Client: The target is the bifunctional protein FolD, at a site that mixes greasy methionine, leucine and proline side chains with charged arginines and glutamates. How does a binder cover the former while satisfying the latter?

The target sequence is: MTAQLIDGKAIAAQVRQQVARQLETRHADGKRTPGLAVVLVGDDPASRIYVNNKHRDCEQAGIRSFLHLLPAETSQQALETLVDELNADPRVDGILVQLPLPDHLDARPILEHILPHKDVDGFHPYNLGRLAQRLPMLRPCTPKGVMTLLQASGLKVRGLDATVVGASNIVGRPMALELMLAGCTTTVCHRFTRNLEEHVRRAELLVVAVGNPGLVKGEWVREGAIVIDVGINREEDGRLVGDVDFTSAAERAAWITPVPGGVGPMTIASLLENTLIAAEMHDAMEQGSLPARDEPAPDRDTYLG

The starting 67-residue minibinder is: MSDRDEYYYRYELGFLKVLKERFPKYFPGVDLDSMDPDELERFQEEFYDRIEDGDSDDLDLFLRFFF

Backbone model:
Amino acid sequence: MTAQLIDGKAIAAQVRQQVARQLETRHADGKRTPGLAVVLVGDDPASRIYVNNKHRDCEQAGIRSFLHLLPAETSQQALETLVDELNADPRVDGILVQLPLPDHLDARPILEHILPHKDVDGFHPYNLGRLAQRLPMLRPCTPKGVMTLLQASGLKVRGLDATVVGASNIVGRPMALELMLAGCTTTVCHRFTRNLEEHVRRAELLVVAVGNPGLVKGEWVREGAIVIDVGINREEDGRLVGDVDFTSAAERAAWITPVPGGVGPMTIASLLENTLIAAEMHDAMEQGSLPARDEPAPDRDTYLG
Amino acid sequence: MSDRDEYYYRYELGFLKVLKERFPKYFPGVDLDSMDPDELERFQEEFYDRIEDGDSDDLDLFLRFFF
């Protein structure tokens, strides 16, 4: 194996430590504890694991986590009402609605109902539009995490031919925007792409996020490429694999993320960063007169600024 | 300005205030509260130019956290 490993587990741990240190400084300055509301509808086992991991990581970093477990039969209107309550709650800096939702619920109106300044997953159309305009605010966690992996590894991407395989709203589209804004010449491949192999072979930077192991062959990887495998797929034997055949890709790449331990850990780390940024924005939006405390209502001694 | 326009203005202003707190040397004499929405967007672009030409440590921190 000639590729260097992009160690997402180690980089994510560093990011979580940086967030925790900033939260300690914030607490020492008398500022309130940031809050993340996590909403899970139903009892999908994979979703429960993701939610529990997010809750644990928040608490370890010093972010207050408000877990909302709703019955599978929860109505669209009840979920919207909860989001309204969370939008209005000054203890809540971020709102995360765990996907997928049960089939009777439409996720799009729910995600758009979250106020953009509390959209710590970065899925709200306003935040995506700002990213597209090179005026980003809260950015989608997985693509943000990929950019962090590249920078932390000392990889300069300006001017590279980049190929993104996958065009979803949650990964592929914002990933293409991030790479374009970083100065890549970006090709986006999807289910209508002809000659996928040729687009992969040209890539100096390859990002794969399709959820289909074996679609992208490792022998297609350009010699010396950077390979970012966003996919997480469970094999019949329970083993986790990416979207790219790791063994053959690693023989050709200069840098490669593993699965697990690559992009996945960065998604949660980026969520913690976004929640901290959101809390700081909310302090600034509330005038930033006096440091907030973990108490209701500001004192009568609030400075106006 | 509509209530919706005012909301997005406040969100944009809040974000730039976070950048000012984190990177104050790129905001000399800058009064963000005096800017209208068009001025804020133009200044955010100017900030990117300033930090891109600034200290490499500041740029690395900015790219890592905010962009």

Consultant: Each mutant is compared with the incumbent, the best design so far. All structures and outcomes are computed predictions, with no laboratory measurement behind them. Mutated positions belong to the binder, and the residues they contact belong to the target.

Client: F15, in helix 1, rests against M137, I277 and M281. What is the binding consequence of F15Y?

Consultant: Reduced binding is predicted. Y15 hydrogen-bonds to the P136 backbone but leaves I277, and the binder shifts. Accommodating a hydroxyl in this greasy patch probably costs more than the bond returns.

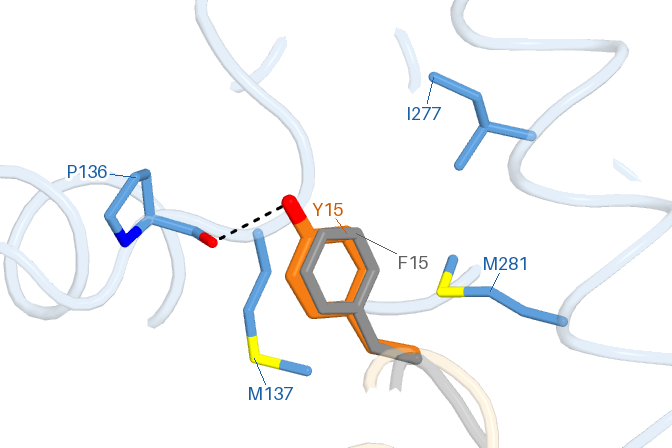
F15Y, with the old side chain gray, the new one orange, and target P136, M137, I277 and M281 blue. Here and below, any dashes link polar atoms that lie close in one sampled model; only those that persist from model to model count as bonds in the text.

Client: F66, in helix 3, touches I277, and its backbone hydrogen-bonds to R139. Is F66N likely to hurt?

Consultant: Yes, the prediction is that it hurts. N66 loses both contacts and only grazes Q18 and E273 as the binder repositions. A small polar group seems a poor substitute for the ring.

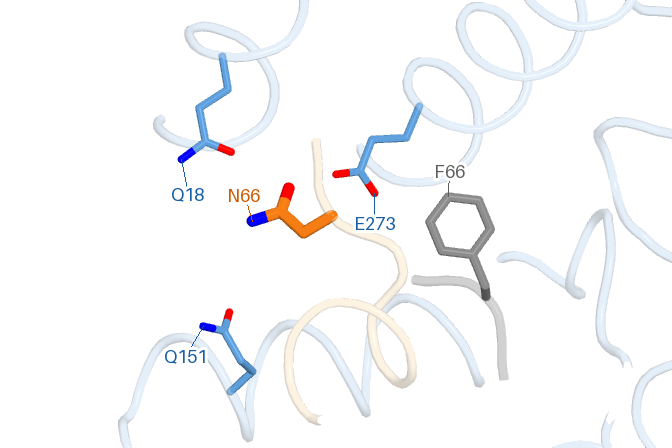
F66N near target Q18, Q151 and E273, with the old binder laid onto the new pose.

Client: G14, in helix 1, scarcely reaches M281, A284 and M285. Would G14A raise or lower binding?

Consultant: Raise it, as modelled, so this mutant becomes the incumbent. A14 nestles against M281 and M285. Its methyl plausibly fills a gap, and alanine also favors a helix more than glycine does.

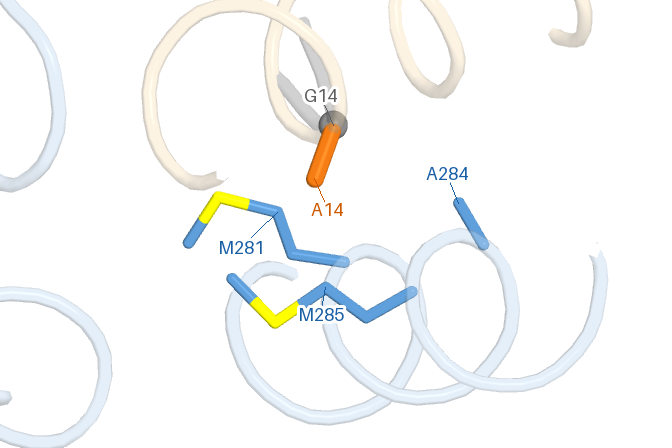
G14A beside target M281, A284 and M285.

Client: Y11, in helix 1, contacts P116, H117, Y126, M137 and M281, and hydrogen-bonds to N127 and the P116 backbone. What follows from Y11F?

Consultant: Essentially unaltered predicted binding, so the incumbent stays. F11 loses both hydrogen bonds but keeps the packing and adds M285, suggesting that the ring matters more than its hydroxyl.

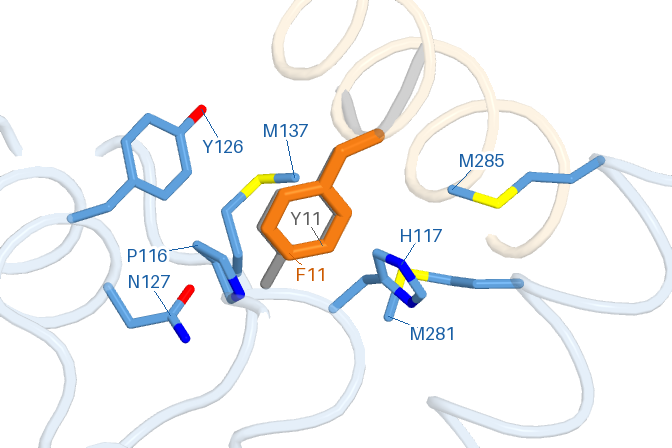
Y11F among target P116, H117, Y126, N127, M137, M281 and M285.

Client: E41, in helix 2, lies against L135. Does E41L harm the interaction?

Consultant: No, it is expected to stay about the same. L41 merely brushes R130 and L135, so the added hydrophobicity apparently finds little to cover.

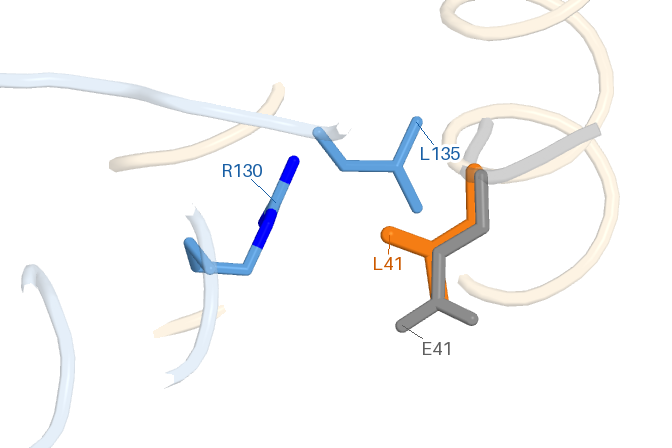
E41L near target R130 and L135.

Client: The terminal F67 touches R134, P136 and L181, with a backbone hydrogen bond to R139. Would F67W move binding up or down?

Consultant: Neither, by prediction. W67 keeps those packing partners, leans on R139 instead of bonding to it, and hydrogen-bonds to E178. There seems to be room for a larger ring, but no net reward.

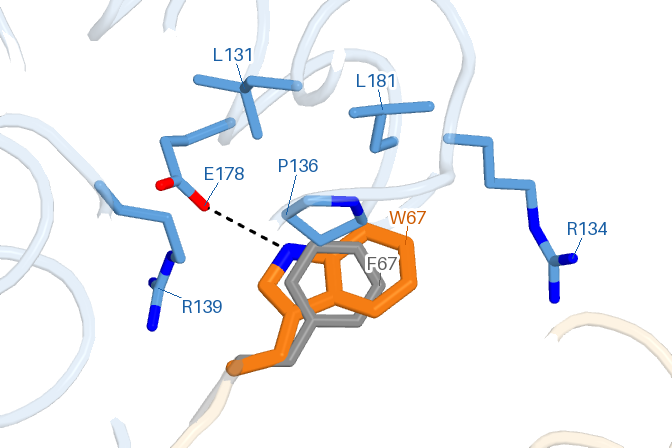
F67W with target R134, P136, R139, E178 and L181.

Client: K17, in helix 1, touches A284. Summarise the effect of K17Y.

Consultant: Little change in computed binding. Y17 contacts L290 instead, perhaps exchanging one peripheral contact for another.

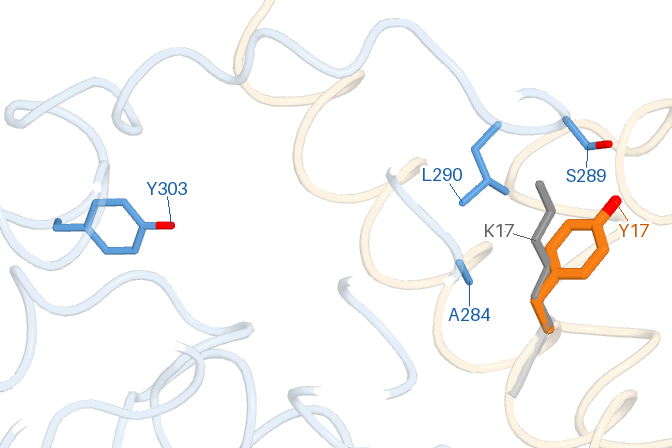
K17Y near target A284, S289, L290 and Y303.

Client: R64, in helix 3, touches T148 and hydrogen-bonds to Q18 and, through its backbone, Q151. Is R64Y damaging?

Consultant: No, modelled binding holds roughly level. Y64 lies against V15, Q18, Q151 and A152. Binder D49 gains a salt bridge to target R134, while binder F67 loses its bond to target R139. Gains and losses may cancel.

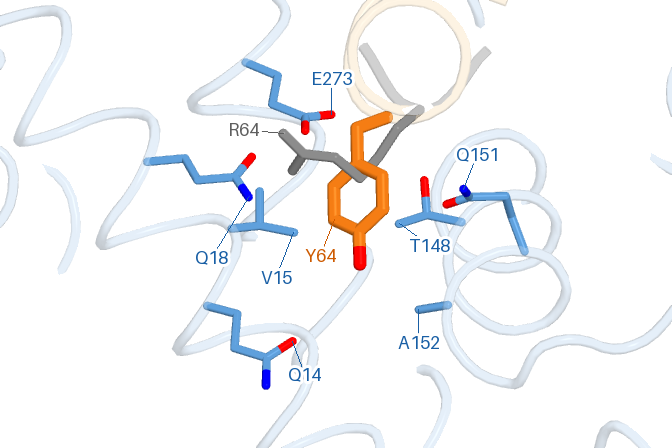
R64Y among target V15, Q18, T148, Q151 and A152.

Client: In the incumbent, F15 contacts M137 and M281. Would F15M strengthen or weaken binding?

Consultant: Neither is predicted. M15 keeps both and reaches I277. Taken with the tyrosine result, this suggests that the position needs nonpolar bulk, aromatic or not.

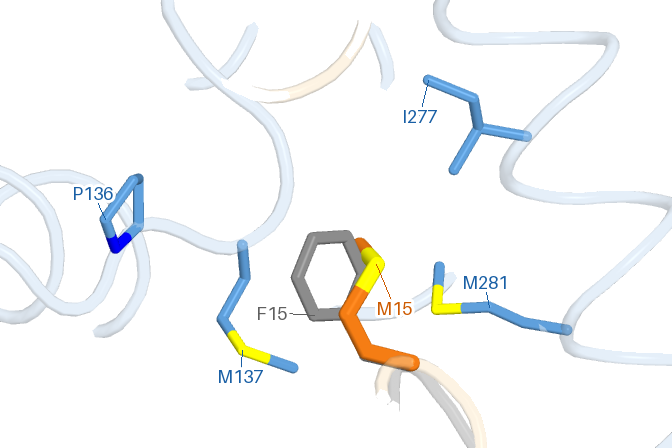
F15M beside target P136, M137, I277 and M281.

Client: V18, in helix 1, sits against E280 and M281. What does V18K do?

Consultant: It greatly reduces predicted binding. The binder cannot be placed reliably, so there are no contacts to interpret. Possibly a long, charged side chain cannot fit where valine does, even with target E280 nearby.

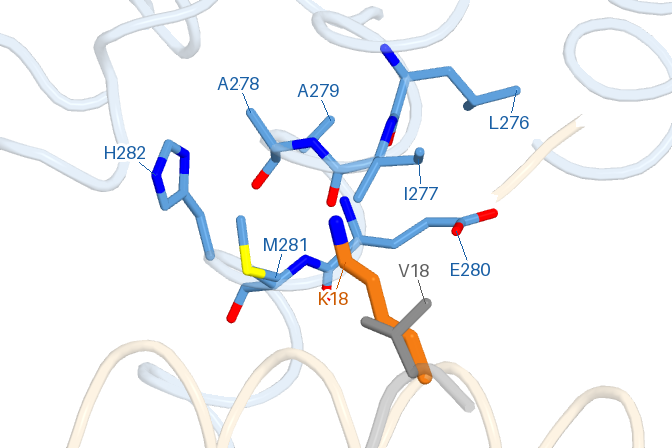
V18K laid onto the earlier design's pose, near target I277, E280 and M281.

Client: Back to F67 and its packing against R134, P136 and L181. Is F67K likely to hurt?

Consultant: Yes, weaker binding is expected. K67 only skims R139, E178 and L181. Since tryptophan is tolerated, the likely cost is the loss of a broad nonpolar face.

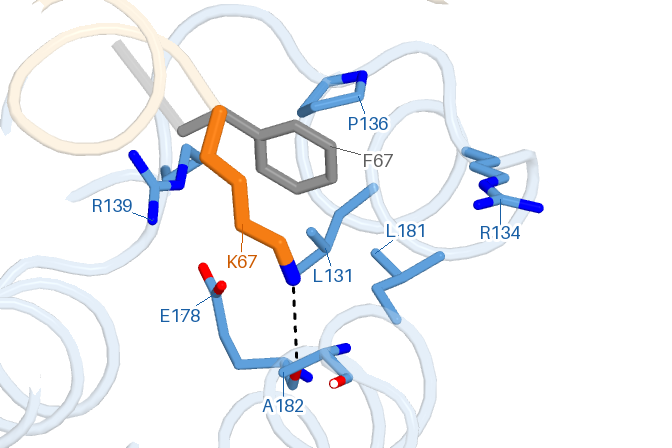
F67K with target R134, P136, R139, E178 and L181.

Client: F66 still has its I277 contact and backbone bond to R139. Would F66Y raise or lower binding?

Consultant: Lower it, according to the prediction. Y66 keeps I277 but loses the R139 bond. Like asparagine, tyrosine adds polarity, which this spot may accommodate poorly.

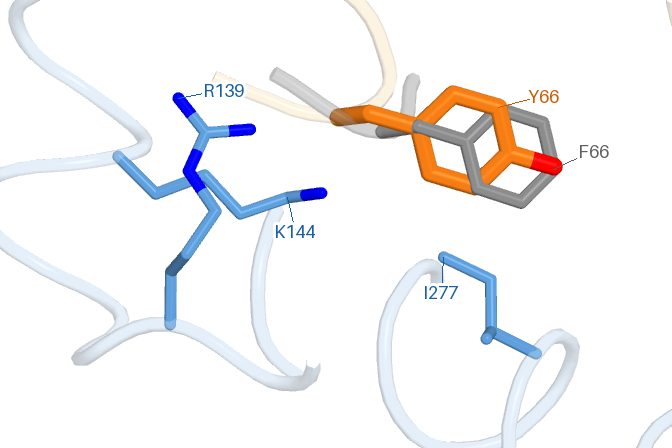
F66Y beside target R139, K144 and I277.

Client: K17 still rests on A284. What is the consequence of K17I?

Consultant: Much the same modelled binding. I17 also touches A284. With lysine, tyrosine and isoleucine faring alike, this position looks permissive.

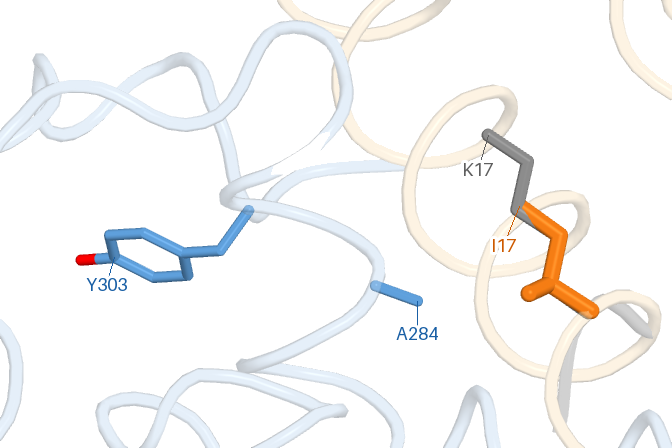
K17I near target A284 and Y303.

Client: Y7, in helix 1, covers L115, P116 and H117 and hydrogen-bonds to the H117 backbone. Does Y7I hurt?

Consultant: No, it is predicted to help, and it joins G14A in the incumbent. I7 keeps L115 and P116 but gives up H117. Binder Y8 now reaches target P116, binder R10 packs against target M285, and binder Y11 moves a hydrogen bond from the target's P116 backbone to that of L138. The smaller side chain may let the helix settle more snugly.

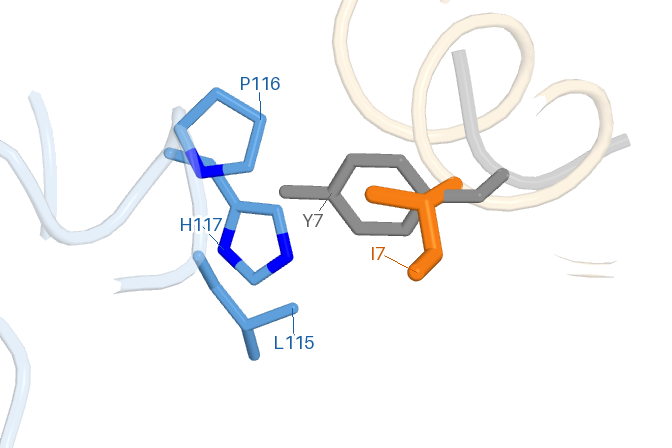
Y7I beside target L115, P116 and H117.

Client: D53, in helix 2, has no lasting target contact. Would D53S shift binding either way?

Consultant: Computed binding is about unchanged. S53 makes no steady contact either, which probably explains why.

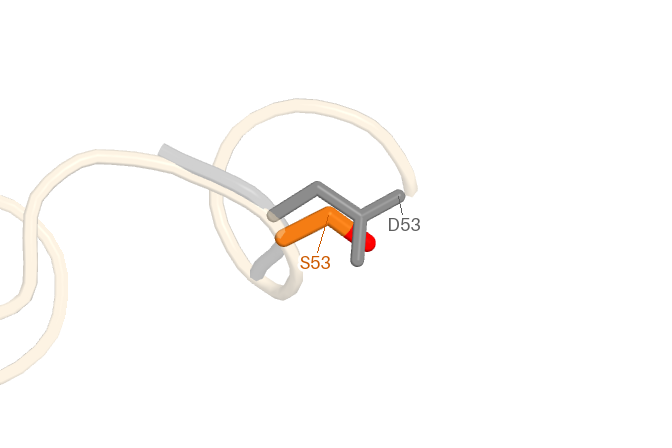
D53S, with no target residue close enough to be drawn.

Client: Q44, in helix 2, touches L135 and hydrogen-bonds to R130 and the P136 backbone. Summarise Q44N.

Consultant: Roughly unaltered binding is predicted. The shorter N44 keeps L135 but loses both bonds, and binder E12 loses its bond to target Y126. The contacts do not explain why this costs so little.

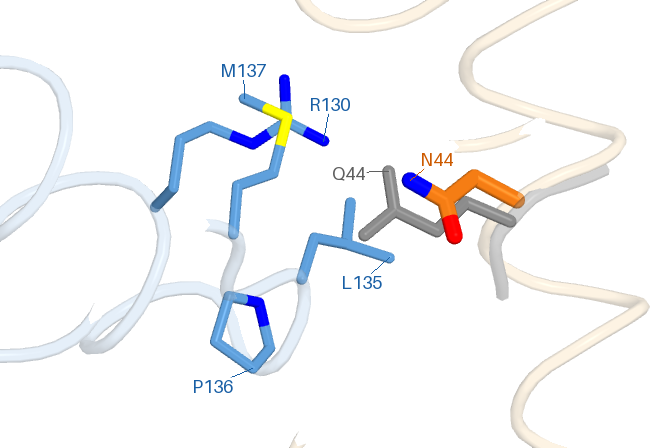
Q44N near target R130, L135, P136 and M137.

Client: Which design is best overall?

Consultant: The one carrying G14A and Y7I. Its predicted binding is far better than the starting design's, and its interface is modelled with confidence.

Its sequence is: MSDRDEIYYRYELAFLKVLKERFPKYFPGVDLDSMDPDELERFQEEFYDRIEDGDSDDLDLFLRFFF

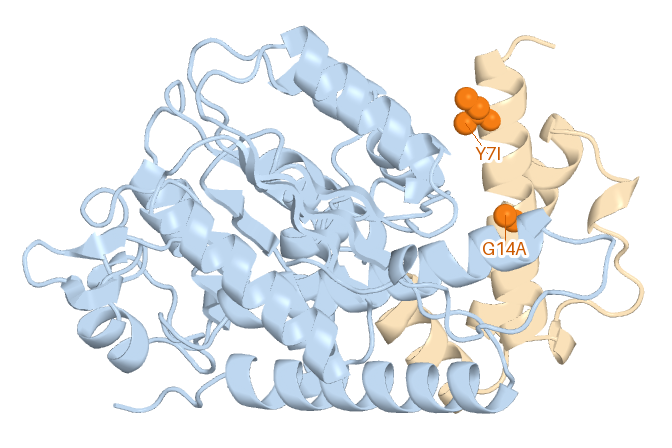
The final complex, with the target pale blue, the binder pale orange, and binder I7 and A14 as orange spheres.

Client: What does this target want from a binder?

Consultant: The predictions favor a closely fitted nonpolar face on helix 1. That means isoleucine at 7 against target L115 and P116, an aromatic ring at 11, alanine at 14 against target M281 and M285, phenylalanine or methionine at 15, and a compact valine at 18. At the binder's far end, they favor phenylalanine at 66 and a large aromatic at 67.

Binder E12 and R22 form salt bridges with target R130 and E280, respectively, though no mutant tests their worth. Positions 17, 41, 44, 53 and 64 tolerate the substitutions tried without clear gain.

The predictions argue against added polarity at 15 or 66 and against lysine at 18 or 67. They also caution against judging by hydrogen bonds alone, since a side chain can gain one in a poorer design and lose one in a better design.